# A nanobody against an Achromatium chemoreceptor zinc-binding domain

This site asks a binder to handle several kinds of chemistry at once. A helical face sets a bulky tryptophan among glutamates and a lysine, so covering the ring means approaching charges of both signs. Nearby, another helix ends in a pair of glycines, which offer backbone but no side chain to grip.

The target is a chemoreceptor zinc-binding domain-containing protein from an unclassified Achromatium, and the sequence may cover just one domain. Every structure and binding effect described here is computed, and none is measured.

Target: MAVKHAFNASVAKLQHEMWKNKIITFLNGGPVPTEVSHRECQLGKWLYEEGGKEEYGSLPEMRHLEKEHTKFHDVIKQAIAMQQAGNEKEAWNLYESLKPLSKELLAIIDTLSNKLKQNKAS

Starting nanobody: EVQLQASGGGLVQAGGSLRLSCAASGSTSGILRMAWYRQSPGKERELVAKSEINSLIYADSVKGRFTISNDAAKNTVDLQMNSLKPEDTAVYYCNALNRRVDDDTIKIYDVWGQGTQVTVSS

This is the structural model for those sequences.
């Protein structure tokens, strides 16, 4: 089944940075983030609702992106839960663990974007 | 490293007021937030109030009577305690949650000041 629209690396990266900002704001006393599921962001909607996984889910790079994207959002959910339970030390530790995961996700997004452009041209 | 110096404790009659002050010194740029805790004999140390960048949080038992405030210019956090009750009798501890980066290793840890005794007589 064809995808609704092409993979948008720039939007995926922007949304990824937005999530880091939402979490740091929350840890500093800001509002509790909502819609934190990996399925509810624009990358998740593209993957699971707009044909992305169906069309490209067999690509090793897409499976890698899906795994690390899911893990990223799971760590976010855990950090929120720990902060709300008063475990500030663990909440901040979970936030800091996002740094290497974030670097990996940004690289995977670029790799996948280039692969999808090459597949179209061939 | 961060050191915390607390002052302002003492003996006061019920209904009275005290102001506790905590000064942070040393490598204070990593402090994520400052707080006051207290511990009565035979009980666990409990949060009284904490000052985050975007919020102030109080234990239910002190809401409306205690006010936490900070002075960034002096690196101090104060606890104004009004309408004191005998059950407020405790050792009060200043606390900072601190973040330090060392060779790409991040440590999140508590720093504790010396306790200051508050005794509220009936």
């Amino acid at each position: 089944m064809a995808v609704k629209h092409a993979f948008n690396a720039s939007v995926a990266k922007l949304q990824h940075e937005m999530w880091k900002n939402k979490i740091i704001t929350f840890l500093n006393g800001g509002p509790v983030p909502t819609e934190v599921s990996h399925r509810e962001c624009q990358l998740g909607k593209w993957l699971y609702e707009e044909g992305g996984k169906e069309e490209y889910g067999s690509l090793p790079e897409m499976r890698h992106l899906e795994k690390e994207h899911t893990k990223f959002h799971d760590v976010i959910k855990q950090a929120i839960a720990m902060q709300q339970a008063g475990n500030e030390k663990e909440a901040w530790n979970l936030y800091e663990s996002l740094k290497p995961l974030s670097k990996e996700l940004l690289a995977i997004i670029d790799t996948l974007s280039n692969k999808l452009k090459q597949n179209k041209a061939s | 490293e961060v050191q915390l110096q607390a002052s302002g404790g003492g003996l006061v009659q019920a209904g009275g007021s005290l102001r506790l002050s905590c000064a942070a010194s040393g490598s204070t740029s990593g402090i994520l937030r400052m707080a006051w805790y207290r511990q009565s004999p035979g009980k666990e140390r409990e949060l009284v109030a904490k000052s985050e960048i975007n919020s102030l949080i109080y234990a239910d038992s002190v809401k409306g009577r205690f006010t936490i405030s900070n002075d960034a210019a002096k690196n101090t956090v104060d606890l104004q305690m009004n309408s004191l009750k005998p059950e407020d009798t405790a050792v009060y501890y200043c606390n900072a949650l601190n973040r330090r980066v060392d060779d790409d290793t991040i440590k999140i840890y508590d720093v504790w000041g010396q306790g200051t005794q508050v005794t509220v007589s009936s």

Residues are numbered sequentially along each chain, without an antibody numbering scheme. At the outset, the binder's CDR2 lies against target Asn28 and Gly29, while CDR1 and CDR3 meet the face formed by target Glu88, Lys89, Trp92, Asn93 and Glu96. Each round mutates the best design so far, called the parent, and is judged against it.

## The Glu96 edge and the glycine loop

Round 1 makes Ile106→His in CDR3, where the isoleucine rests against target Glu96. Under this mutation, predicted affinity falls sharply, and the parent stays. The variant has no dependable pose. Histidine might seem a natural partner for glutamate, but it is often uncharged, and its flat ring may fit less well than a branched hydrocarbon.

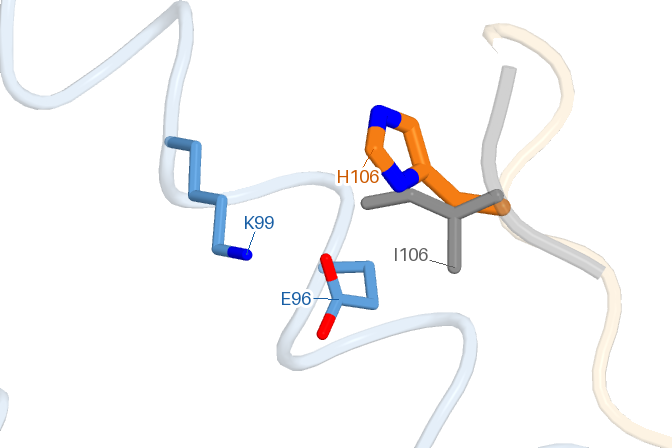
Ile106→His near target Glu96 and Lys99, with the old side chain in gray, the new in orange and target residues in blue. These views use one predicted model apiece and draw its polar contacts as dashes; the description keeps to bonds found in a majority of the models.

Round 2 combines Asn54→Leu and Ser55→Ala in CDR2. Both original residues touch target Gly29, and Asn54 also lies against target Asn28, hydrogen bonding to its backbone through both main chain and side chain. The computed binding outlook is positive, and both mutations are carried forward. Leu54 keeps the main-chain bond and extends its reach to target Thr25 and Gly30. Ala55 stays on Gly29, whose backbone gains a hydrogen bond from binder Glu52. Broader nonpolar cover of the loop may explain the gain, though neither mutation is tested alone.

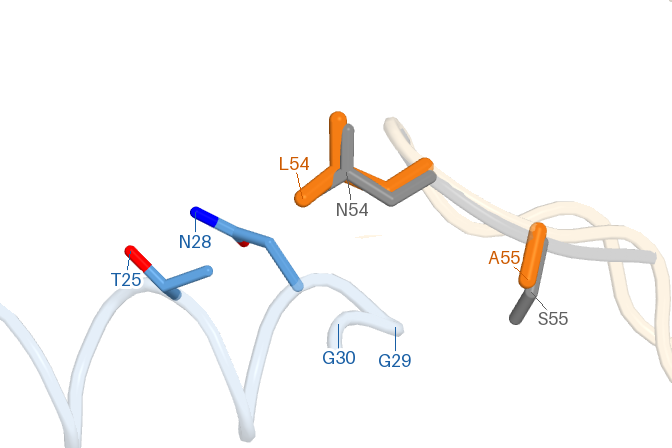
Asn54→Leu and Ser55→Ala beside target Thr25, Asn28, Gly29 and Gly30.

Round 3 pairs Leu54→Trp, at the residue covering that loop, with Ile106→Arg, at the contact with target Glu96. The result is predicted to be a far worse binder and is dropped. No reliable complex emerges. Tryptophan may be too bulky for the loop, or arginine may be repelled by target Lys99, and the pairing cannot separate these explanations.

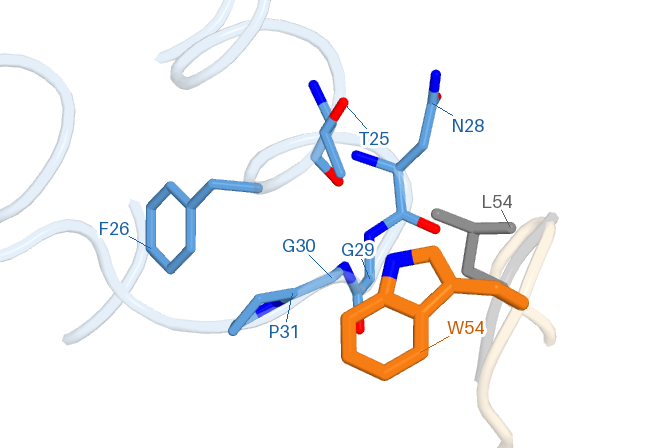
Leu54→Trp, laid onto the parent's pose, near target Thr25, Asn28, Gly29 and Gly30.

Round 4 makes Arg99→Asn and Asp110→Glu in CDR3. Binder Arg99 forms a salt bridge with target Glu96, despite sitting near target Lys99, while Asp110 now only grazes target Lys89. In the model, the pair greatly weakens binding, so neither is kept. The variant cannot be placed with confidence. Removing the arginine's charge is the more obvious suspect, although the longer acid at 110 may contribute.

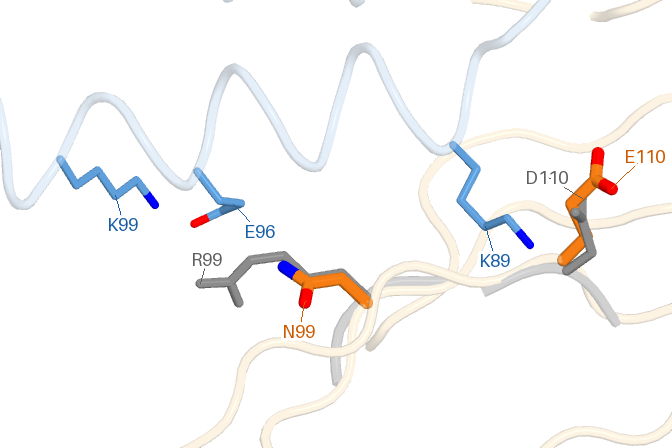
Arg99→Asn and Asp110→Glu, laid onto the parent's pose, with target Lys89, Glu96 and Lys99.

## Around Asn28 and along CDR3

Round 5 makes Ile53→Pro, at a CDR2 residue that leans on target Asn28. The mutation is predicted to enhance affinity and joins the parent. Proline touches the same residue, so the contacts do not explain the gain. Its ring restricts the backbone and may hold CDR2 in a shape suited to the target loop.

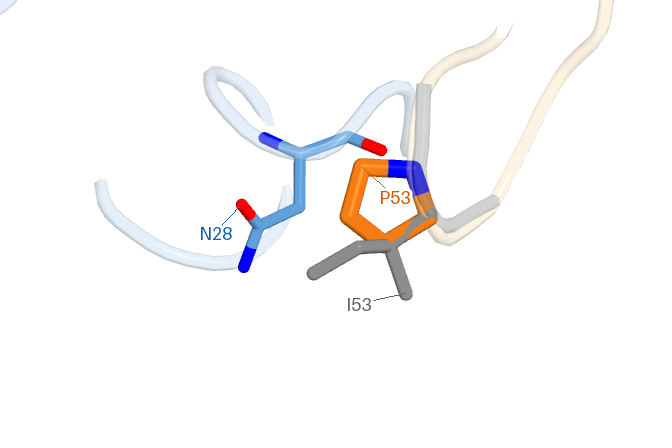
Ile53→Pro against target Asn28.

Round 6 makes Glu52→Gly. The binder's glutamate lies against target Asn28 and Gly29 and hydrogen bonds to the Gly29 backbone, but it also sits near the like charge of target Glu88. Expected binding drops steeply, and Glu52 stays. The pose becomes uncertain. Any relief from repulsion is apparently outweighed by the loss of a side chain that fills this space, or by the flexibility glycine brings.

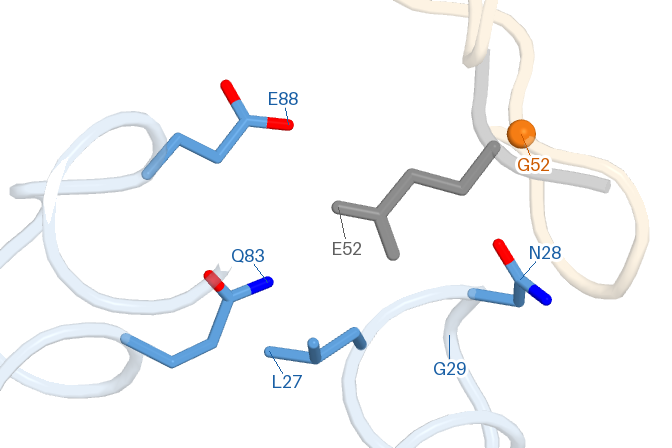
Glu52→Gly near target Leu27, Asn28, Gly29 and Glu88.

Round 7 combines Ile106→His with Tyr109→Leu. The isoleucine still contacts target Glu96, and the tyrosine brushes target Lys89. With these mutations, modelled affinity moves downward, and both are set aside. His106 only skims target Asn93 and Glu96, and Leu109 remains marginal. Binder Ile108 gains a backbone hydrogen bond to Asn93, but Glu52 loses its bond to Gly29. As in round 1, histidine looks a poor substitute at 106.

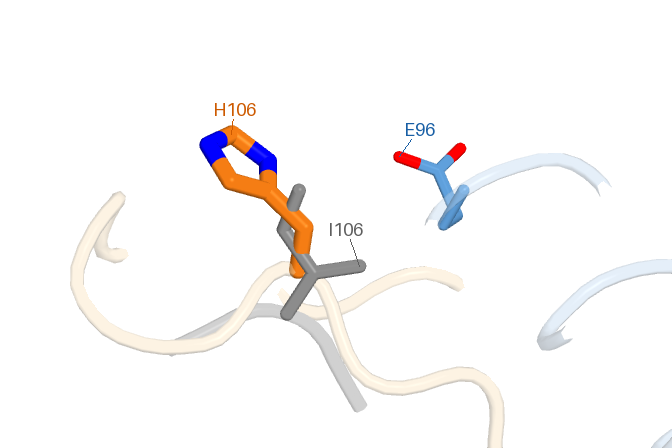
Ile106→His beside target Glu96.

Round 8 makes Glu52→Leu, Leu54→Val and Tyr109→Thr. The first two positions share target Asn28 and Gly29, with Leu54 also reaching Thr25, while the third is at the fringe of Lys89. The predicted outlook is neutral, and the parent is retained. Leu52 keeps the packing, giving up both the hydrogen bond and the repulsion from Glu88. Val54 holds the main-chain bond and touches Gly29 but no longer reaches Thr25, and Thr109 stays peripheral. Gains and losses may cancel, and nonpolar side chains appear acceptable at both CDR2 positions.

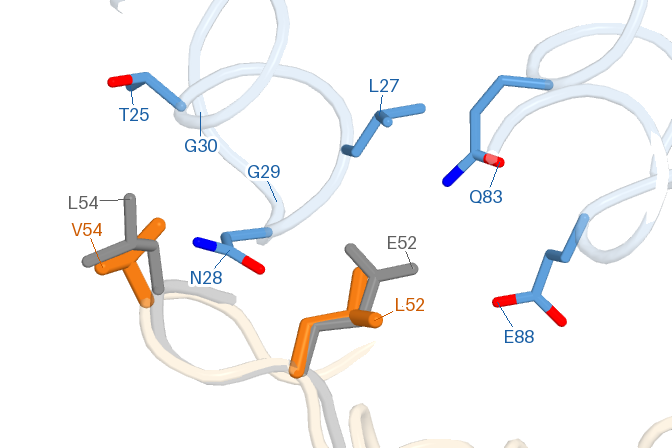
Glu52→Leu and Leu54→Val with target Thr25, Asn28, Gly29 and Glu88.

Round 9 makes Leu54→Ser alone, replacing the side chain that covers target Thr25, Asn28 and Gly29. This is computed to be a much worse binder, and leucine stays. Serine preserves the main-chain bond to Asn28 but none of the packing, and binder Glu52 no longer presses against Gly29. The bond is evidently not enough without nonpolar bulk beside it.

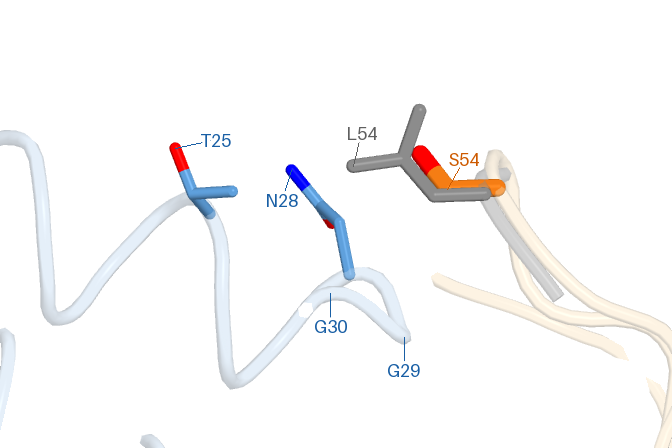
Leu54→Ser near target Thr25, Asn28, Gly29 and Gly30.

## Glu88 and its surroundings

Round 10 pairs Arg33→Ile in CDR1 with Arg100→Val in CDR3. Arg33 forms a salt bridge with target Glu88, whereas Arg100 has no lasting contact with the target. Together they are predicted to weaken binding severely, and they are discarded. No convincing pose remains. Losing Arg33 leaves binder Lys50 as the only salt-bridge partner of Glu88, with the acidic Glu52 still nearby. That may be the cost, but Arg100 could also matter to the shape of CDR3.

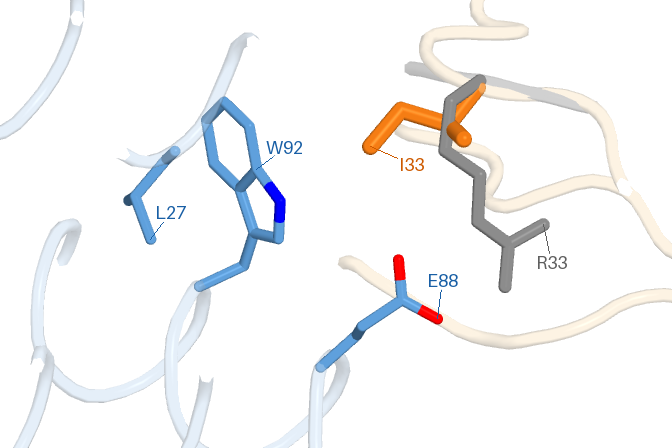
Arg33→Ile, laid onto the parent's pose, near target Leu27, Glu88 and Trp92.

Round 11 makes Glu52→Leu and Leu54→Asn, changing two residues that lie on target Asn28 and Gly29 and hydrogen bond to that backbone. The combination is computed to be strongly affinity-reducing, and the parent stands. The model finds no trustworthy arrangement. Since Leu52 is tolerated in round 8, suspicion falls on the return of a polar residue at 54, though the two variants also differ at 109.

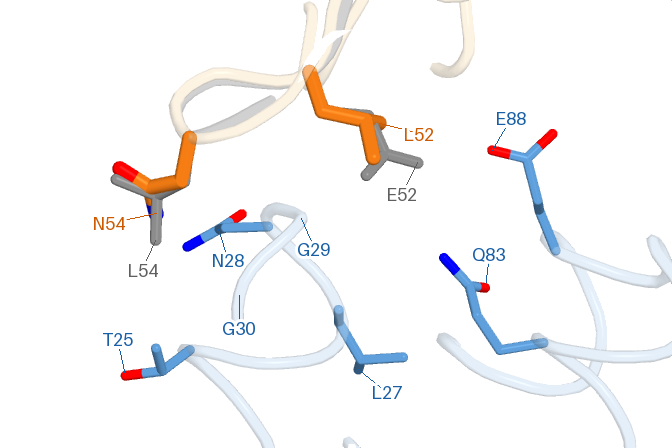
Glu52→Leu and Leu54→Asn, laid onto the parent's pose, with target Thr25, Asn28, Gly29 and Glu88.

Round 12 makes Leu32→Ala, Pro53→Asp and Tyr109→Trp. The original residues respectively rest on target Trp92, touch Asn28 and graze Lys89. Predicted binding goes down a long way, and none is kept. Without a settled pose, the cause is open. Alanine offers less cover for the tryptophan, aspartate trades proline's restraint for a charge, and the larger ring at 109 may crowd its neighbors.

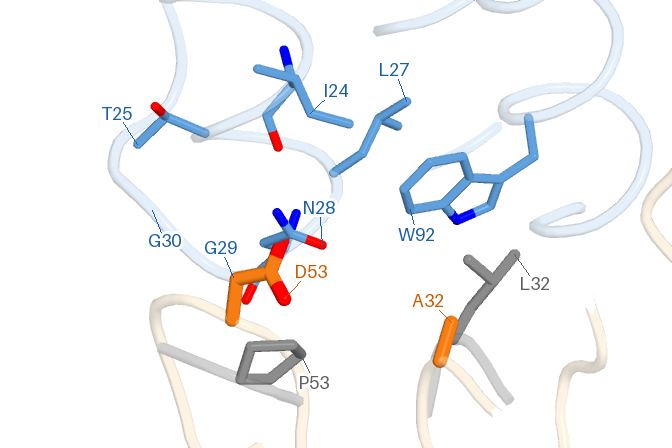
Pro53→Asp and Leu32→Ala, laid onto the parent's pose, near target Asn28, Gly29 and Trp92.

Round 13 combines Arg33→Ile, Glu52→Lys and Asp103→Gly. Arg33 pairs with target Glu88, Glu52 sits on the target loop close to that same acid, and Asp103 makes no consistent contact. Under these mutations, predicted affinity rises, and all three pass into the parent. Lys52 keeps the packing on Asn28 and Gly29, hydrogen bonds to the backbone of target Leu27 and forms a salt bridge with Glu88. Ile33 lies against Glu88, while Gly103 remains out of contact. Lysine plausibly turns repulsion into attraction and takes over the arginine's role, which would explain why Ile33 fares differently than in round 10. No single mutation is isolated, however.

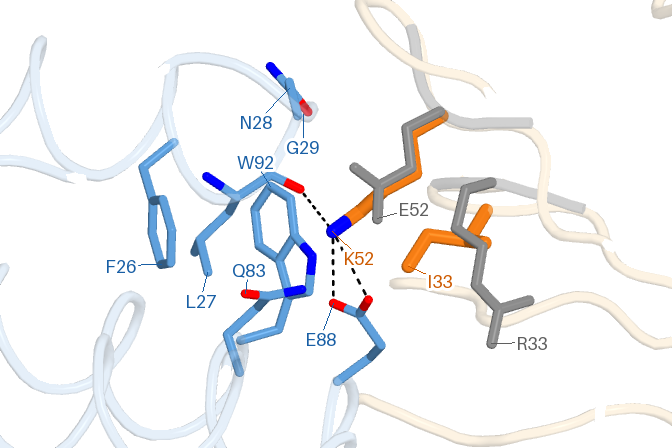
Glu52→Lys and Arg33→Ile with target Leu27, Asn28, Gly29, Glu88 and Trp92.

## The helical face around Trp92

Round 14 makes Arg99→Tyr, at the binder's salt bridge to target Glu96. The modelled binding outlook is negative, so arginine is retained. Tyrosine finds no stable contact, and the pose shifts. Taken with round 4, this suggests that the charge pair helps hold CDR3 in position on the helix.

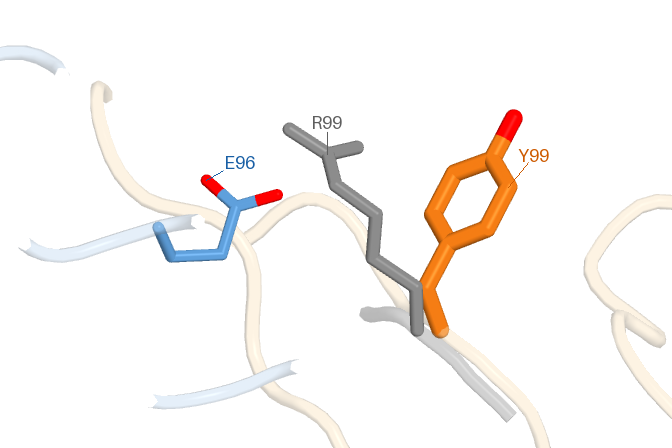
Arg99→Tyr near target Glu96.

Round 15 makes Leu97→Tyr in CDR3, where the leucine nestles against target Glu88, Lys89 and Trp92. The prediction is a far worse binder, and the mutation is dropped. Tyrosine still touches Glu88 and Lys89 but loses Trp92, and binder Lys50 no longer packs against Glu88. The long, rigid ring probably cannot fit where leucine does.

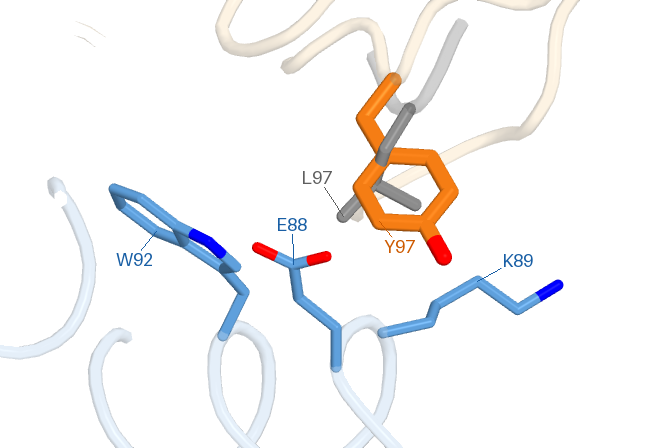
Leu97→Tyr among target Glu88, Lys89 and Trp92.

Round 16 pairs Leu32→Thr with Asp110→Gln. Leu32 lies on target Trp92, and Asp110 is in faint contact with Lys89. The pair is expected to weaken binding and is not carried forward. Thr32 leaves the tryptophan and just brushes target Asn28, while Gln110 has no persistent contact. Binder Ile33 and Arg99 now touch Trp92, but Lys50 loses its packing on Glu88. The rearrangement seems a poor replacement for leucine, though the lost charge at 110 may share the blame.

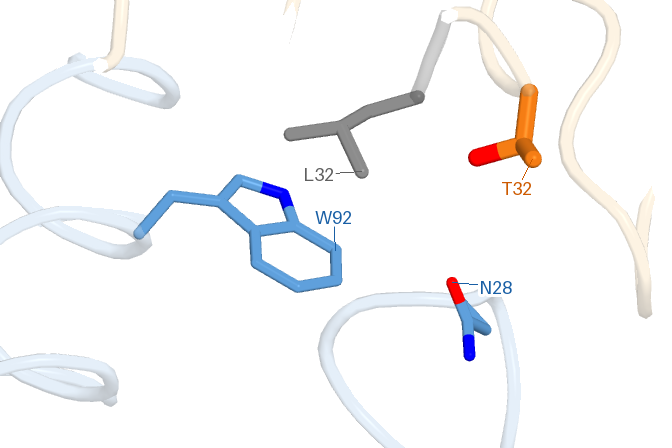
Leu32→Thr near target Asn28 and Trp92.

Round 17 makes Asp110→Trp alone, at that light contact with target Lys89. The mutation is predicted to be strongly affinity-reducing, and aspartate stays. Tryptophan does lie against Lys89, but binder Lys52 loses its packing on target Gly29. The added bulk may nudge the binder off the loop, and removing an acid near the lysine may cost something too.

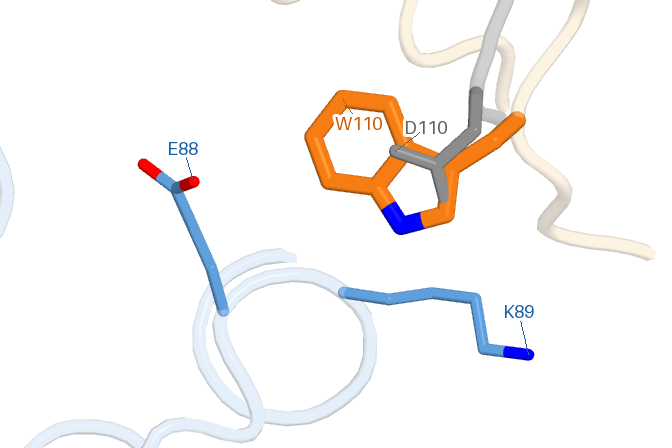
Asp110→Trp beside target Glu88 and Lys89.

## What this target wants from a binder

The best design is the one from round 13, carrying Arg33→Ile, Glu52→Lys, Ile53→Pro, Asn54→Leu, Ser55→Ala and Asp103→Gly. It is predicted to bind far better than the starting nanobody, and its interface is modelled with confidence.

Best design: EVQLQASGGGLVQAGGSLRLSCAASGSTSGILIMAWYRQSPGKERELVAKSKPLALIYADSVKGRFTISNDAAKNTVDLQMNSLKPEDTAVYYCNALNRRVDGDTIKIYDVWGQGTQVTVSS

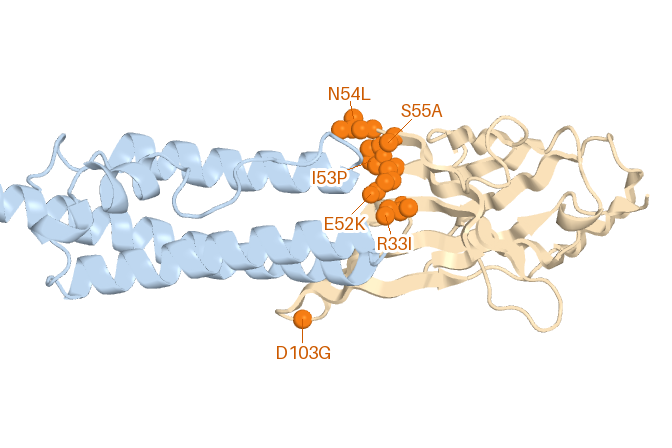
The whole complex, with the target in pale blue, the binder in pale orange and side chains that differ from the start as orange spheres.

At the target's Asn28 and Gly29, the predictions favor a restrained, largely nonpolar CDR2. That means proline at binder position 53 and a medium aliphatic side chain at 54, whose main chain hydrogen bonds to Asn28. Ala55 accompanies them, with its own contribution untested.

For the target's acids, the predictions favor positive partners: binder Lys50 and Lys52 at Glu88, and binder Arg99 at Glu96. Ile33 appears acceptable when Lys52 is present. On the helical face they favor aliphatic cover, with binder Leu32 and Leu97 on target Trp92 and Ile106 against Glu96. Binder Ile108 spans target Lys89, Trp92 and Asn93, although it is never varied.

The predictions argue against glycine at binder position 52, small polar residues at 54, uncharged replacements at 99 and histidine at 106. They also disfavor tyrosine at 97 and tryptophan at 110, where a larger ring comes with lost packing elsewhere in the interface.